The target was a zinc-finger-containing protein from Pectobacteriaceae; the sequence shown may be one domain of it.

Target sequence: MICPYCNCSASLVKGCEIYPHRAELAEQFYWICPQCKAYSGCHKGQGRPLGTLANEELRQLRRKVHWLFDPTWKNAGIQREDGYVWLARKLNIPLHRCHIGLFDVELCQRAIKVLQSNKIPLNN

The binder was a minibinder of 85 residues.

Starting binder sequence: SSKKRKALKLIRKIIELPISYVKKNKSNIDEIFDLVTFLRDEEDEHDIEIKELGDLYEIVLALEKGDKKVMLSKARKLRSKVDSQ

The two are predicted to dock like this:
Amino acid sequence: MICPYCNCSASLVKGCEIYPHRAELAEQFYWICPQCKAYSGCHKGQGRPLGTLANEELRQLRRKVHWLFDPTWKNAGIQREDGYVWLARKLNIPLHRCHIGLFDVELCQRAIKVLQSNKIPLNN
Amino acid sequence: SSKKRKALKLIRKIIELPISYVKKNKSNIDEIFDLVTFLRDEEDEHDIEIKELGDLYEIVLALEKGDKKVMLSKARKLRSKVDSQ
């Protein structure tokens, strides 16, 4: 995996190397750029990244999307995947590209605007 | 279940990170988010509901915006709620 900011090879590390005081994260995997510290988490128990490497700016935006998105589908009483169907439709992107770990800065900003302005409608 | 009990203990620890940030001016938002991600995976893996995650989301949003009074108020409320269980 290549860091998009530094063009160097990212390193695969375990959570105990990043958060030595957090046993809960010790067995998680992370891809991290040794130069700029851009990183991404991995699927549980695997070295496969959840998304693209993100610097601090992009991580802040992705966190905000997550914080706005999760209550939206929970409050509507629907499943997370149906929430993603709704979000993908509002963003006018294919569902398979609607994973917050893949969002760039511009798509995060659009998602934040959508999530602050809309509620998921009840099914009819 | 024992998984929900472990999750509540972790949430109790997570609450102290935002409070520590404001009081000690430490940056720990990435750590908080990675811990919250872990808890969401636990919800899915064990088919449990951790209602307190919603309150934690609001705390982190307030912290991200720099609304320190709002963040502290919500953090203390959640801490009290968790400690009463």

The binding site on the target combined helical residues (Glu24, Leu25, Arg59, Gln60, Arg63, Lys64, His66, Trp67, Leu68, Asp70, Pro71, Lys74, Asn75 and Arg80), two strand residues (Tyr30 and Tyr39) and loop residues (Tyr19, Arg22, Gln28, Cys42, His43, Lys44 and Leu50). It therefore offered many positive charges, several tyrosines and an exposed tryptophan.

Most of the starting binder's contacts came from its second helix. There Asp30, Glu31, Asp34, Glu42, Glu43, Asp44 and Glu45 faced the target's basic and tyrosine residues, while Phe33, Leu35, Val36 and Phe38 supplied nonpolar contacts. Helix 3 added Tyr57, Val60, Leu61 and Glu64 around Trp67, and helix 1 reached Glu24 through Leu10 and Lys13. Every structure and every binding effect described here was computed; none was measured in a laboratory. Each variant was compared with the baseline, meaning the best design up to that point.

The first variant carried Ile48Leu/Gly54Asn. Ile48, in a binder loop, and Gly54, in helix 3, both lacked a steady contact with the target. The predicted effect was positive, and this variant became the baseline. Leu48 still touched nothing steadily, whereas Asn54 packed against target Pro71 and hydrogen-bonded to Asn75. The new polar side chain probably contributed, although the two changes were not tested apart.

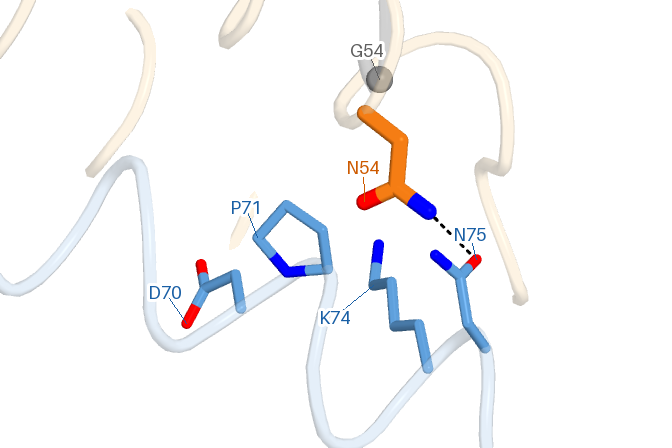
Gly54Asn near target residues Asp70, Pro71, Lys74 and Asn75, with the old side chain in gray, the new one in orange and the target's residues in blue. The close-ups each come from a single predicted structure, whose polar contacts are dashed; the description keeps to bonds found in a majority of the models.

The next variant was Arg40Ala. In the baseline, Arg40 in helix 2 lay against target His66. The change was expected to hurt binding badly, and the baseline stood. Ala40 made only slight contact with Asp70, and Asp30 lost its salt bridge with Arg59, though Asp34 gained one with Arg63. Alanine was probably too small to replace what arginine did here.

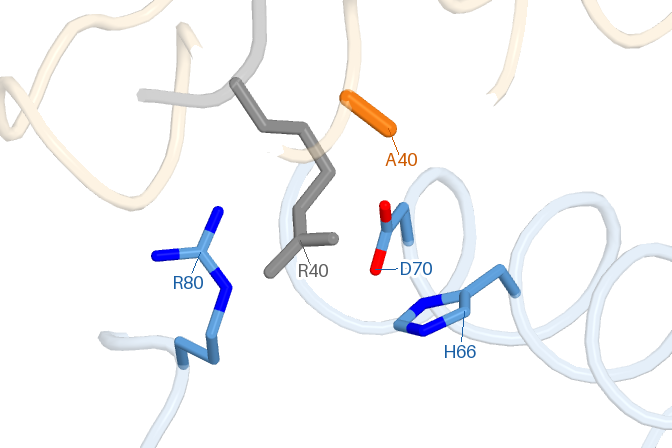
Arg40Ala near target residues His66, Asp70 and Arg80.

Leu35Val altered a helix 2 residue that packed on target Arg22 and Leu25. The predicted effect was negative, and the change was not kept. Val35 only grazed Leu25, and the binder's Phe33 and Val36 lost their packing on Trp67. Valine's smaller side chain likely filled this spot less well.

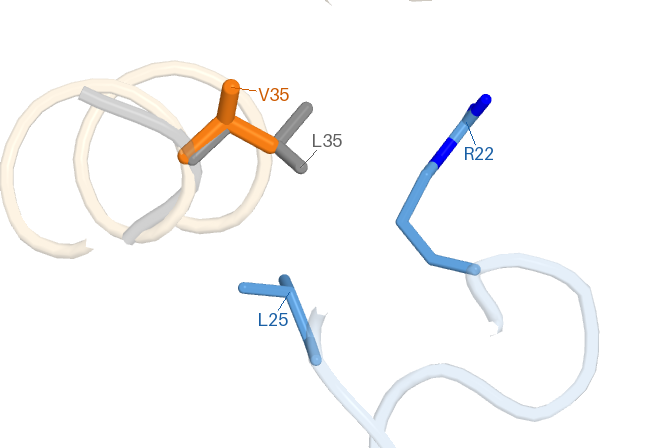
Leu35Val near target residues Arg22 and Leu25.

Phe33Leu/Glu64Met came next. Phe33, in helix 2, packed on target Arg63, His66 and Trp67; Glu64, in helix 3, formed a salt bridge with Arg63 and a hydrogen bond to Trp67. Together the changes had a strongly negative predicted effect, so the baseline was retained. The model settled on no reliable placement for this variant, leaving its new contacts unknown. Losing an aromatic ring and a negative charge may both have mattered, but the pair could not be separated.

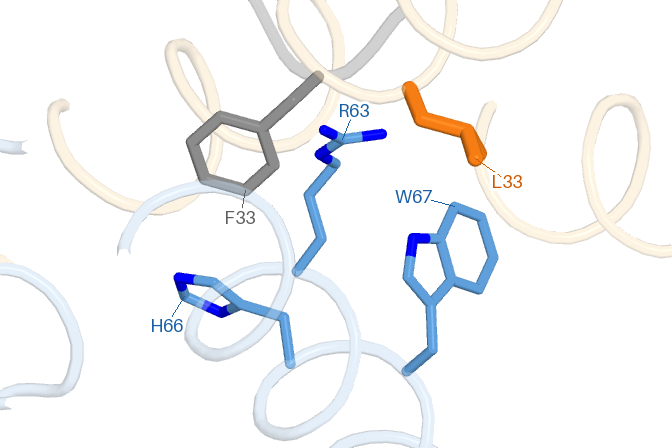
Phe33Leu near target residues Arg63, His66 and Trp67.

In the Glu43Asp variant, the helix 2 residue that changed had formed a salt bridge with target Lys74. This was expected to hurt, and the baseline did not move. Asp43 kept the salt bridge, and the binder's Asp34 even gained packing on Leu25. The listed contacts therefore did not account for the loss.

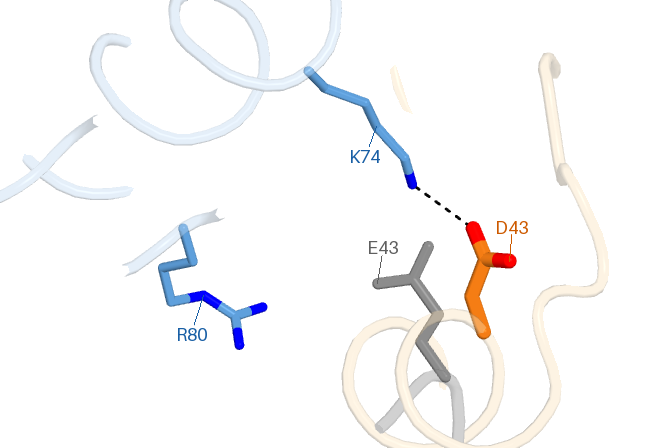
Glu43Asp near target residues Lys74 and Arg80.

Asp30Phe replaced an acidic residue at the start of helix 2 that packed on target Tyr39 and formed salt bridges with Arg59 and Arg63. A large negative effect was predicted, and Asp30 stayed. No trustworthy pose emerged from which to read Phe30's contacts. The likely problem was that phenylalanine has no charge to offer two arginines.

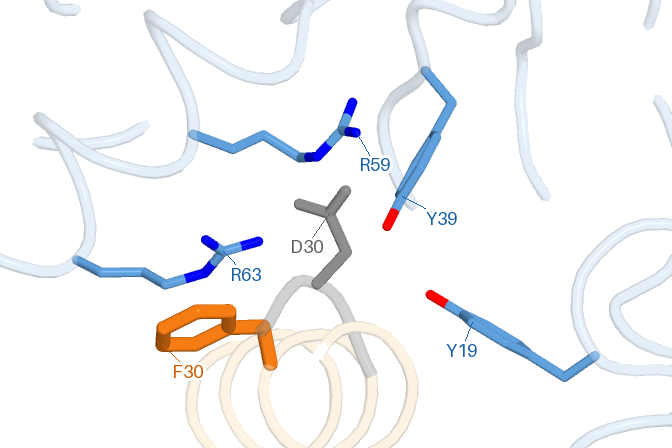
Asp30Phe near target residues Tyr19, Tyr39, Arg59 and Arg63.

With Glu45Val, the residue in question sat in helix 2 and formed a salt bridge with target Lys44. Binding was predicted to be much weaker, and the change was dropped. Val45 had no steady contact of its own. Elsewhere, Glu43 lost its salt bridge with Lys74 and Tyr57 its packing on Pro71, while Asp30 gained a hydrogen bond from its backbone to Tyr19. Removing a negative charge opposite lysine was the probable cause.

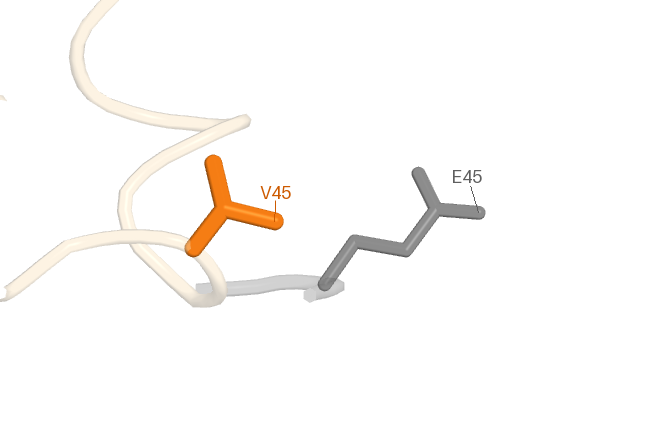
Glu45Val, with the old binder laid onto the new pose; no target residue is close enough to be drawn.

Glu31Leu/Arg40Ile changed two helix 2 residues. Glu31 packed on target Tyr19 and Arg22 and formed a salt bridge with Arg22; Arg40 packed on His66. The combined effect was predicted to be strongly negative, leaving the baseline in place. The predicted complex was too uncertain to show what replaced the old contacts. Both changes exchanged a charged side chain for a nonpolar one, which plausibly suited this site poorly, but their shares could not be told apart.

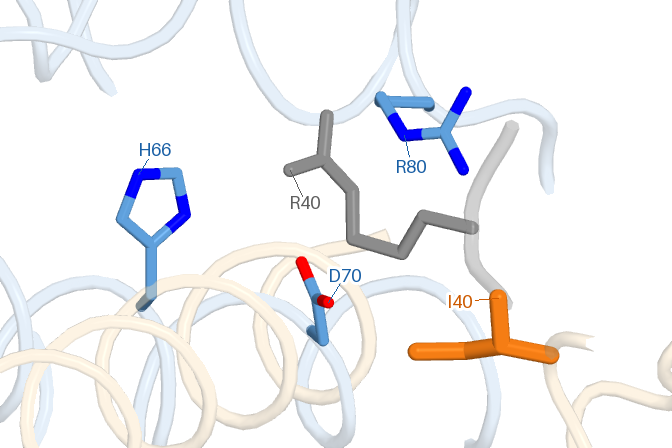
Arg40Ile near target residues His66, Asp70 and Arg80, with the variant laid onto the earlier design's pose.

Glu31 changed again in Glu31Phe/Glu45Arg, this time alongside Glu45 and its salt bridge with target Lys44. The variant was expected to hurt binding severely and was set aside. Its pose, too, was unreliable. Arg45 would have brought a positive charge toward lysine, and Phe31 could not pair with Arg22; either might have contributed.

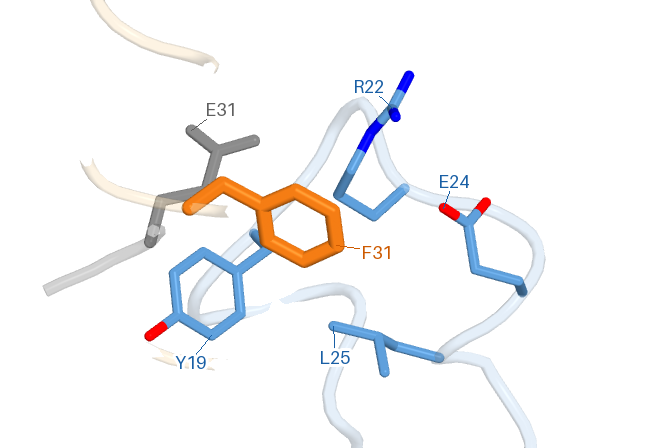
Glu31Phe near target residues Tyr19, Arg22, Glu24 and Leu25.

Asp30Ser/Glu43Ser shortened two acidic residues of helix 2: Asp30, which contacted target Tyr39, Arg59 and Arg63, and Glu43, which paired with Lys74. The predicted effect was again heavily negative, with nothing carried forward. No firm contacts could be assigned to either serine. Serine is polar but uncharged, so the loss of charge pairing was a reasonable explanation for the pair as a whole.

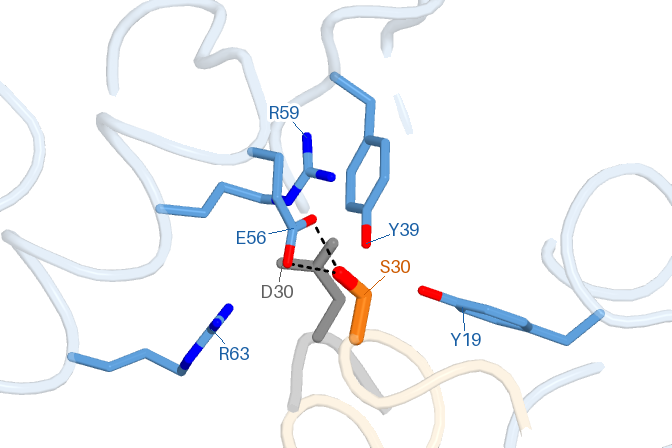
Asp30Ser near target residues Tyr19, Tyr39, Glu56, Arg59 and Arg63.

Glu31Ile/Tyr57Ser joined a change in helix 2 to one in helix 3. Glu31 contacted target Tyr19 and Arg22, while Tyr57 packed on Trp67, Asp70 and Pro71 and hydrogen-bonded to Asp70. Much poorer binding was predicted, and the baseline held. The model gave no dependable view of the altered interface. Isoleucine lacked the charge of glutamate and serine the ring of tyrosine, but which loss weighed more was not resolved.

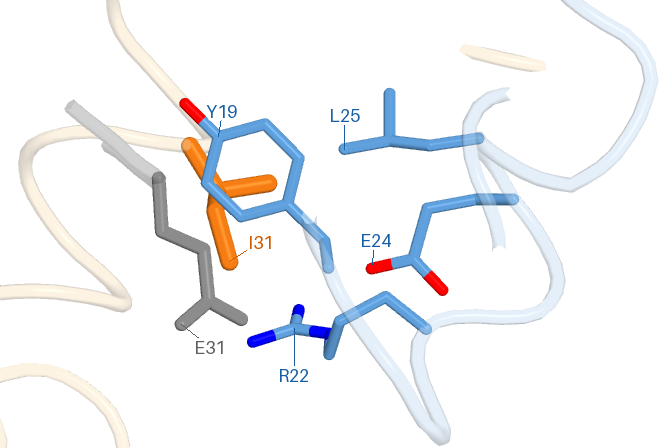
Glu31Ile near target residues Tyr19, Arg22, Glu24 and Leu25.

Val36Gln affected a helix 2 residue packed on target Trp67. The change was expected to hurt greatly and was not adopted. Yet Gln36 still packed on Trp67 and added a hydrogen bond to it. Elsewhere, Asp34 lost its hydrogen bond to Tyr39 and Glu64 its salt bridge with Arg63. A polar side chain may have been a poor exchange for a nonpolar one here, though the local contacts alone did not explain so large an effect.

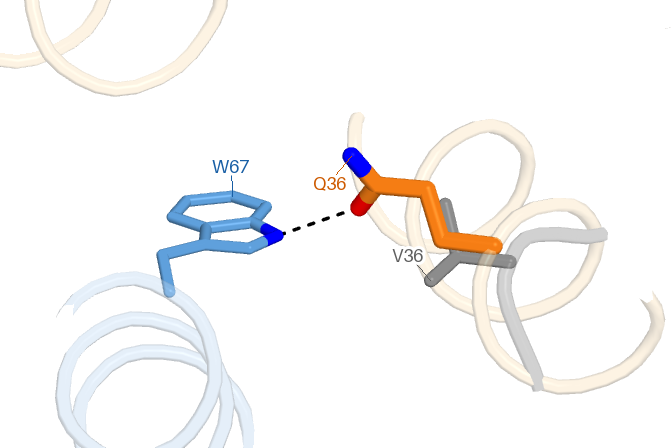
Val36Gln near target residue Trp67.

Ile29Arg/Ile50Asp placed charges in two binder loops. Ile29 packed on target Arg63, and Ile50 made slight contact with Lys74. The predicted effect was negative, so both isoleucines remained. Arg29 barely met Arg63, and Asp50 stayed at the edge of Lys74. Asp44 also lost its salt bridge with Arg80. Setting arginine near arginine was probably unfavorable, but Asp50 was not tested separately.

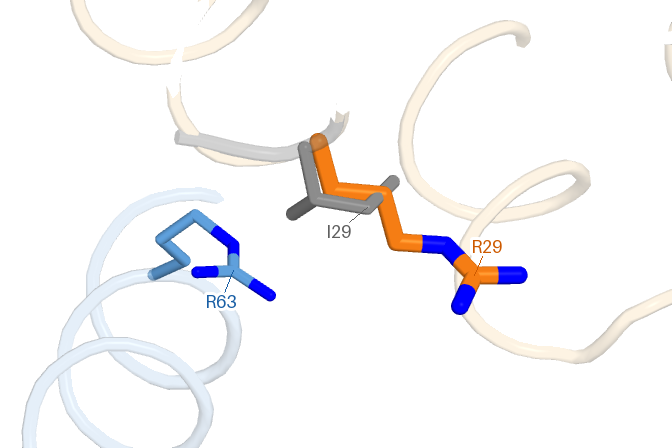
Ile29Arg near target residue Arg63.

Val60Leu enlarged a nonpolar helix 3 residue that packed on target Trp67. This change was expected to help, and the variant became the new baseline. Leu60 kept the packing on Trp67, and neighboring Leu61 gained packing on Lys64, while Val36 lost its own contact with Trp67. The larger nonpolar side chain probably suited the tryptophan better.

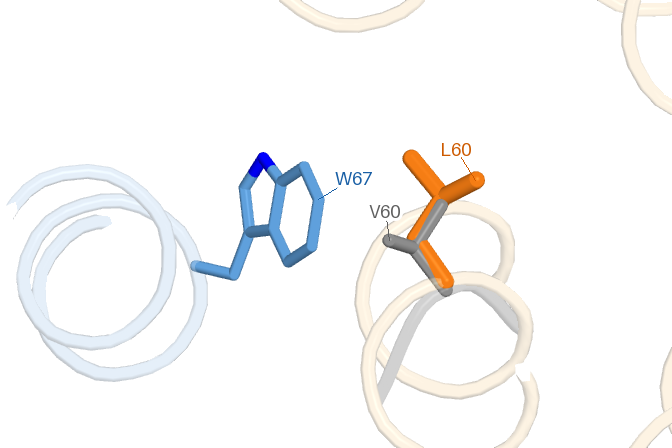
Val60Leu near target residue Trp67.

Asp41Gln/Glu64Gln replaced two acids with their neutral, polar counterpart glutamine. Asp41, in helix 2, had no steady contact; Glu64, in helix 3, formed a salt bridge with target Arg63. The predicted effect was positive, and both changes were carried forward. Gln41 packed on Lys44 and hydrogen-bonded to the backbone of Cys42. Gln64 hydrogen-bonded to both the side chain and the backbone of Gln60 and packed on Trp67. These new polar contacts may have outweighed the lost salt bridge, but the credit could not be divided.

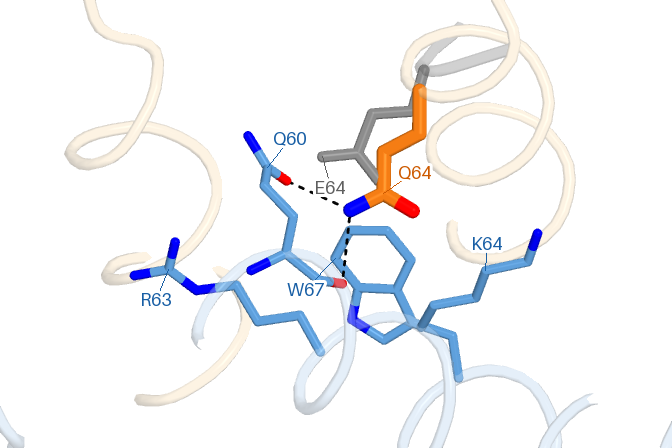
Glu64Gln near target residues Gln60, Arg63, Lys64 and Trp67.

Glu31Met/Arg40Phe returned to two helix 2 positions. Glu31 still contacted target Tyr19 and Arg22; Arg40 packed on and hydrogen-bonded to His66 and formed a salt bridge with Asp70, despite lying close to the like-charged Arg80. A large negative effect was predicted, and the baseline was unchanged. The variant's contacts could not be read with confidence. Both replacements were nonpolar, so lost charge pairing was a likely factor, shared in unknown proportion.

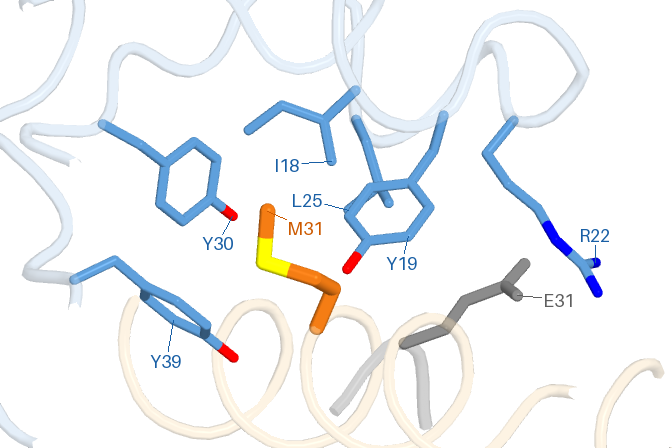
Glu31Met near target residues Ile18, Tyr19, Arg22, Leu25, Tyr30 and Tyr39.

The best design overall was therefore the variant carrying Asp41Gln/Glu64Gln on top of Ile48Leu, Gly54Asn and Val60Leu. Its predicted improvement over the starting binder was large, and its modelled interface was confident.

Final binder sequence: SSKKRKALKLIRKIIELPISYVKKNKSNIDEIFDLVTFLRQEEDEHDLEIKELNDLYEILLALQKGDKKVMLSKARKLRSKVDSQ

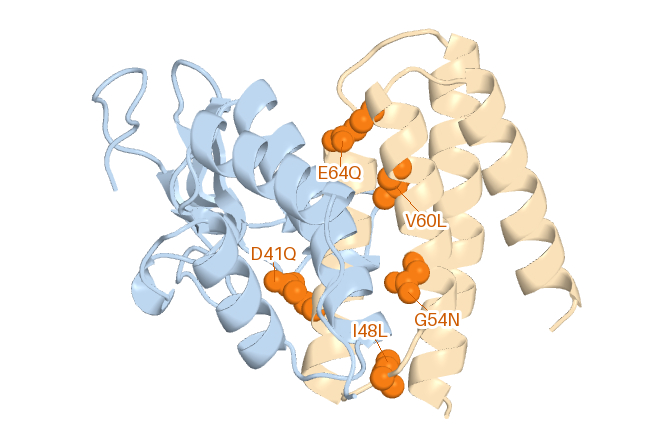
The whole final complex, with the target in pale blue, the binder in pale orange, and the side chains that differ from the start shown as orange spheres.

Taken together, the predictions favored a binder whose second helix met the target's basic patch with acidic side chains. Asp30, facing Arg59, Arg63 and Tyr39, and Glu45, facing Lys44, had the clearest support, since Asp30Phe and Glu45Val each did badly alone. Glu31, opposite Arg22 and Tyr19, fared badly with leucine, phenylalanine, isoleucine or methionine, but always beside a second change. At position 43, glutamate was preferred even to aspartate. Position 40 called for arginine near His66 and Asp70; alanine alone was costly there.

Around Trp67, the predictions favored nonpolar bulk: leucine over valine at 60, and valine over glutamine at 36. Leu35 was likewise preferred to valine against Arg22 and Leu25. Aromatic residues at 33 and 57 looked valuable, though each was tested only in a pair. Not every acid was needed: glutamine at 41 and 64 was accepted as a pair, as was asparagine at 54 together with Leu48. The changes to avoid were uncharged replacements at 30 and 45, smaller side chains at 35 and 40, and, more tentatively, nonpolar residues at 31 and added positive charge near Arg63 or Lys44.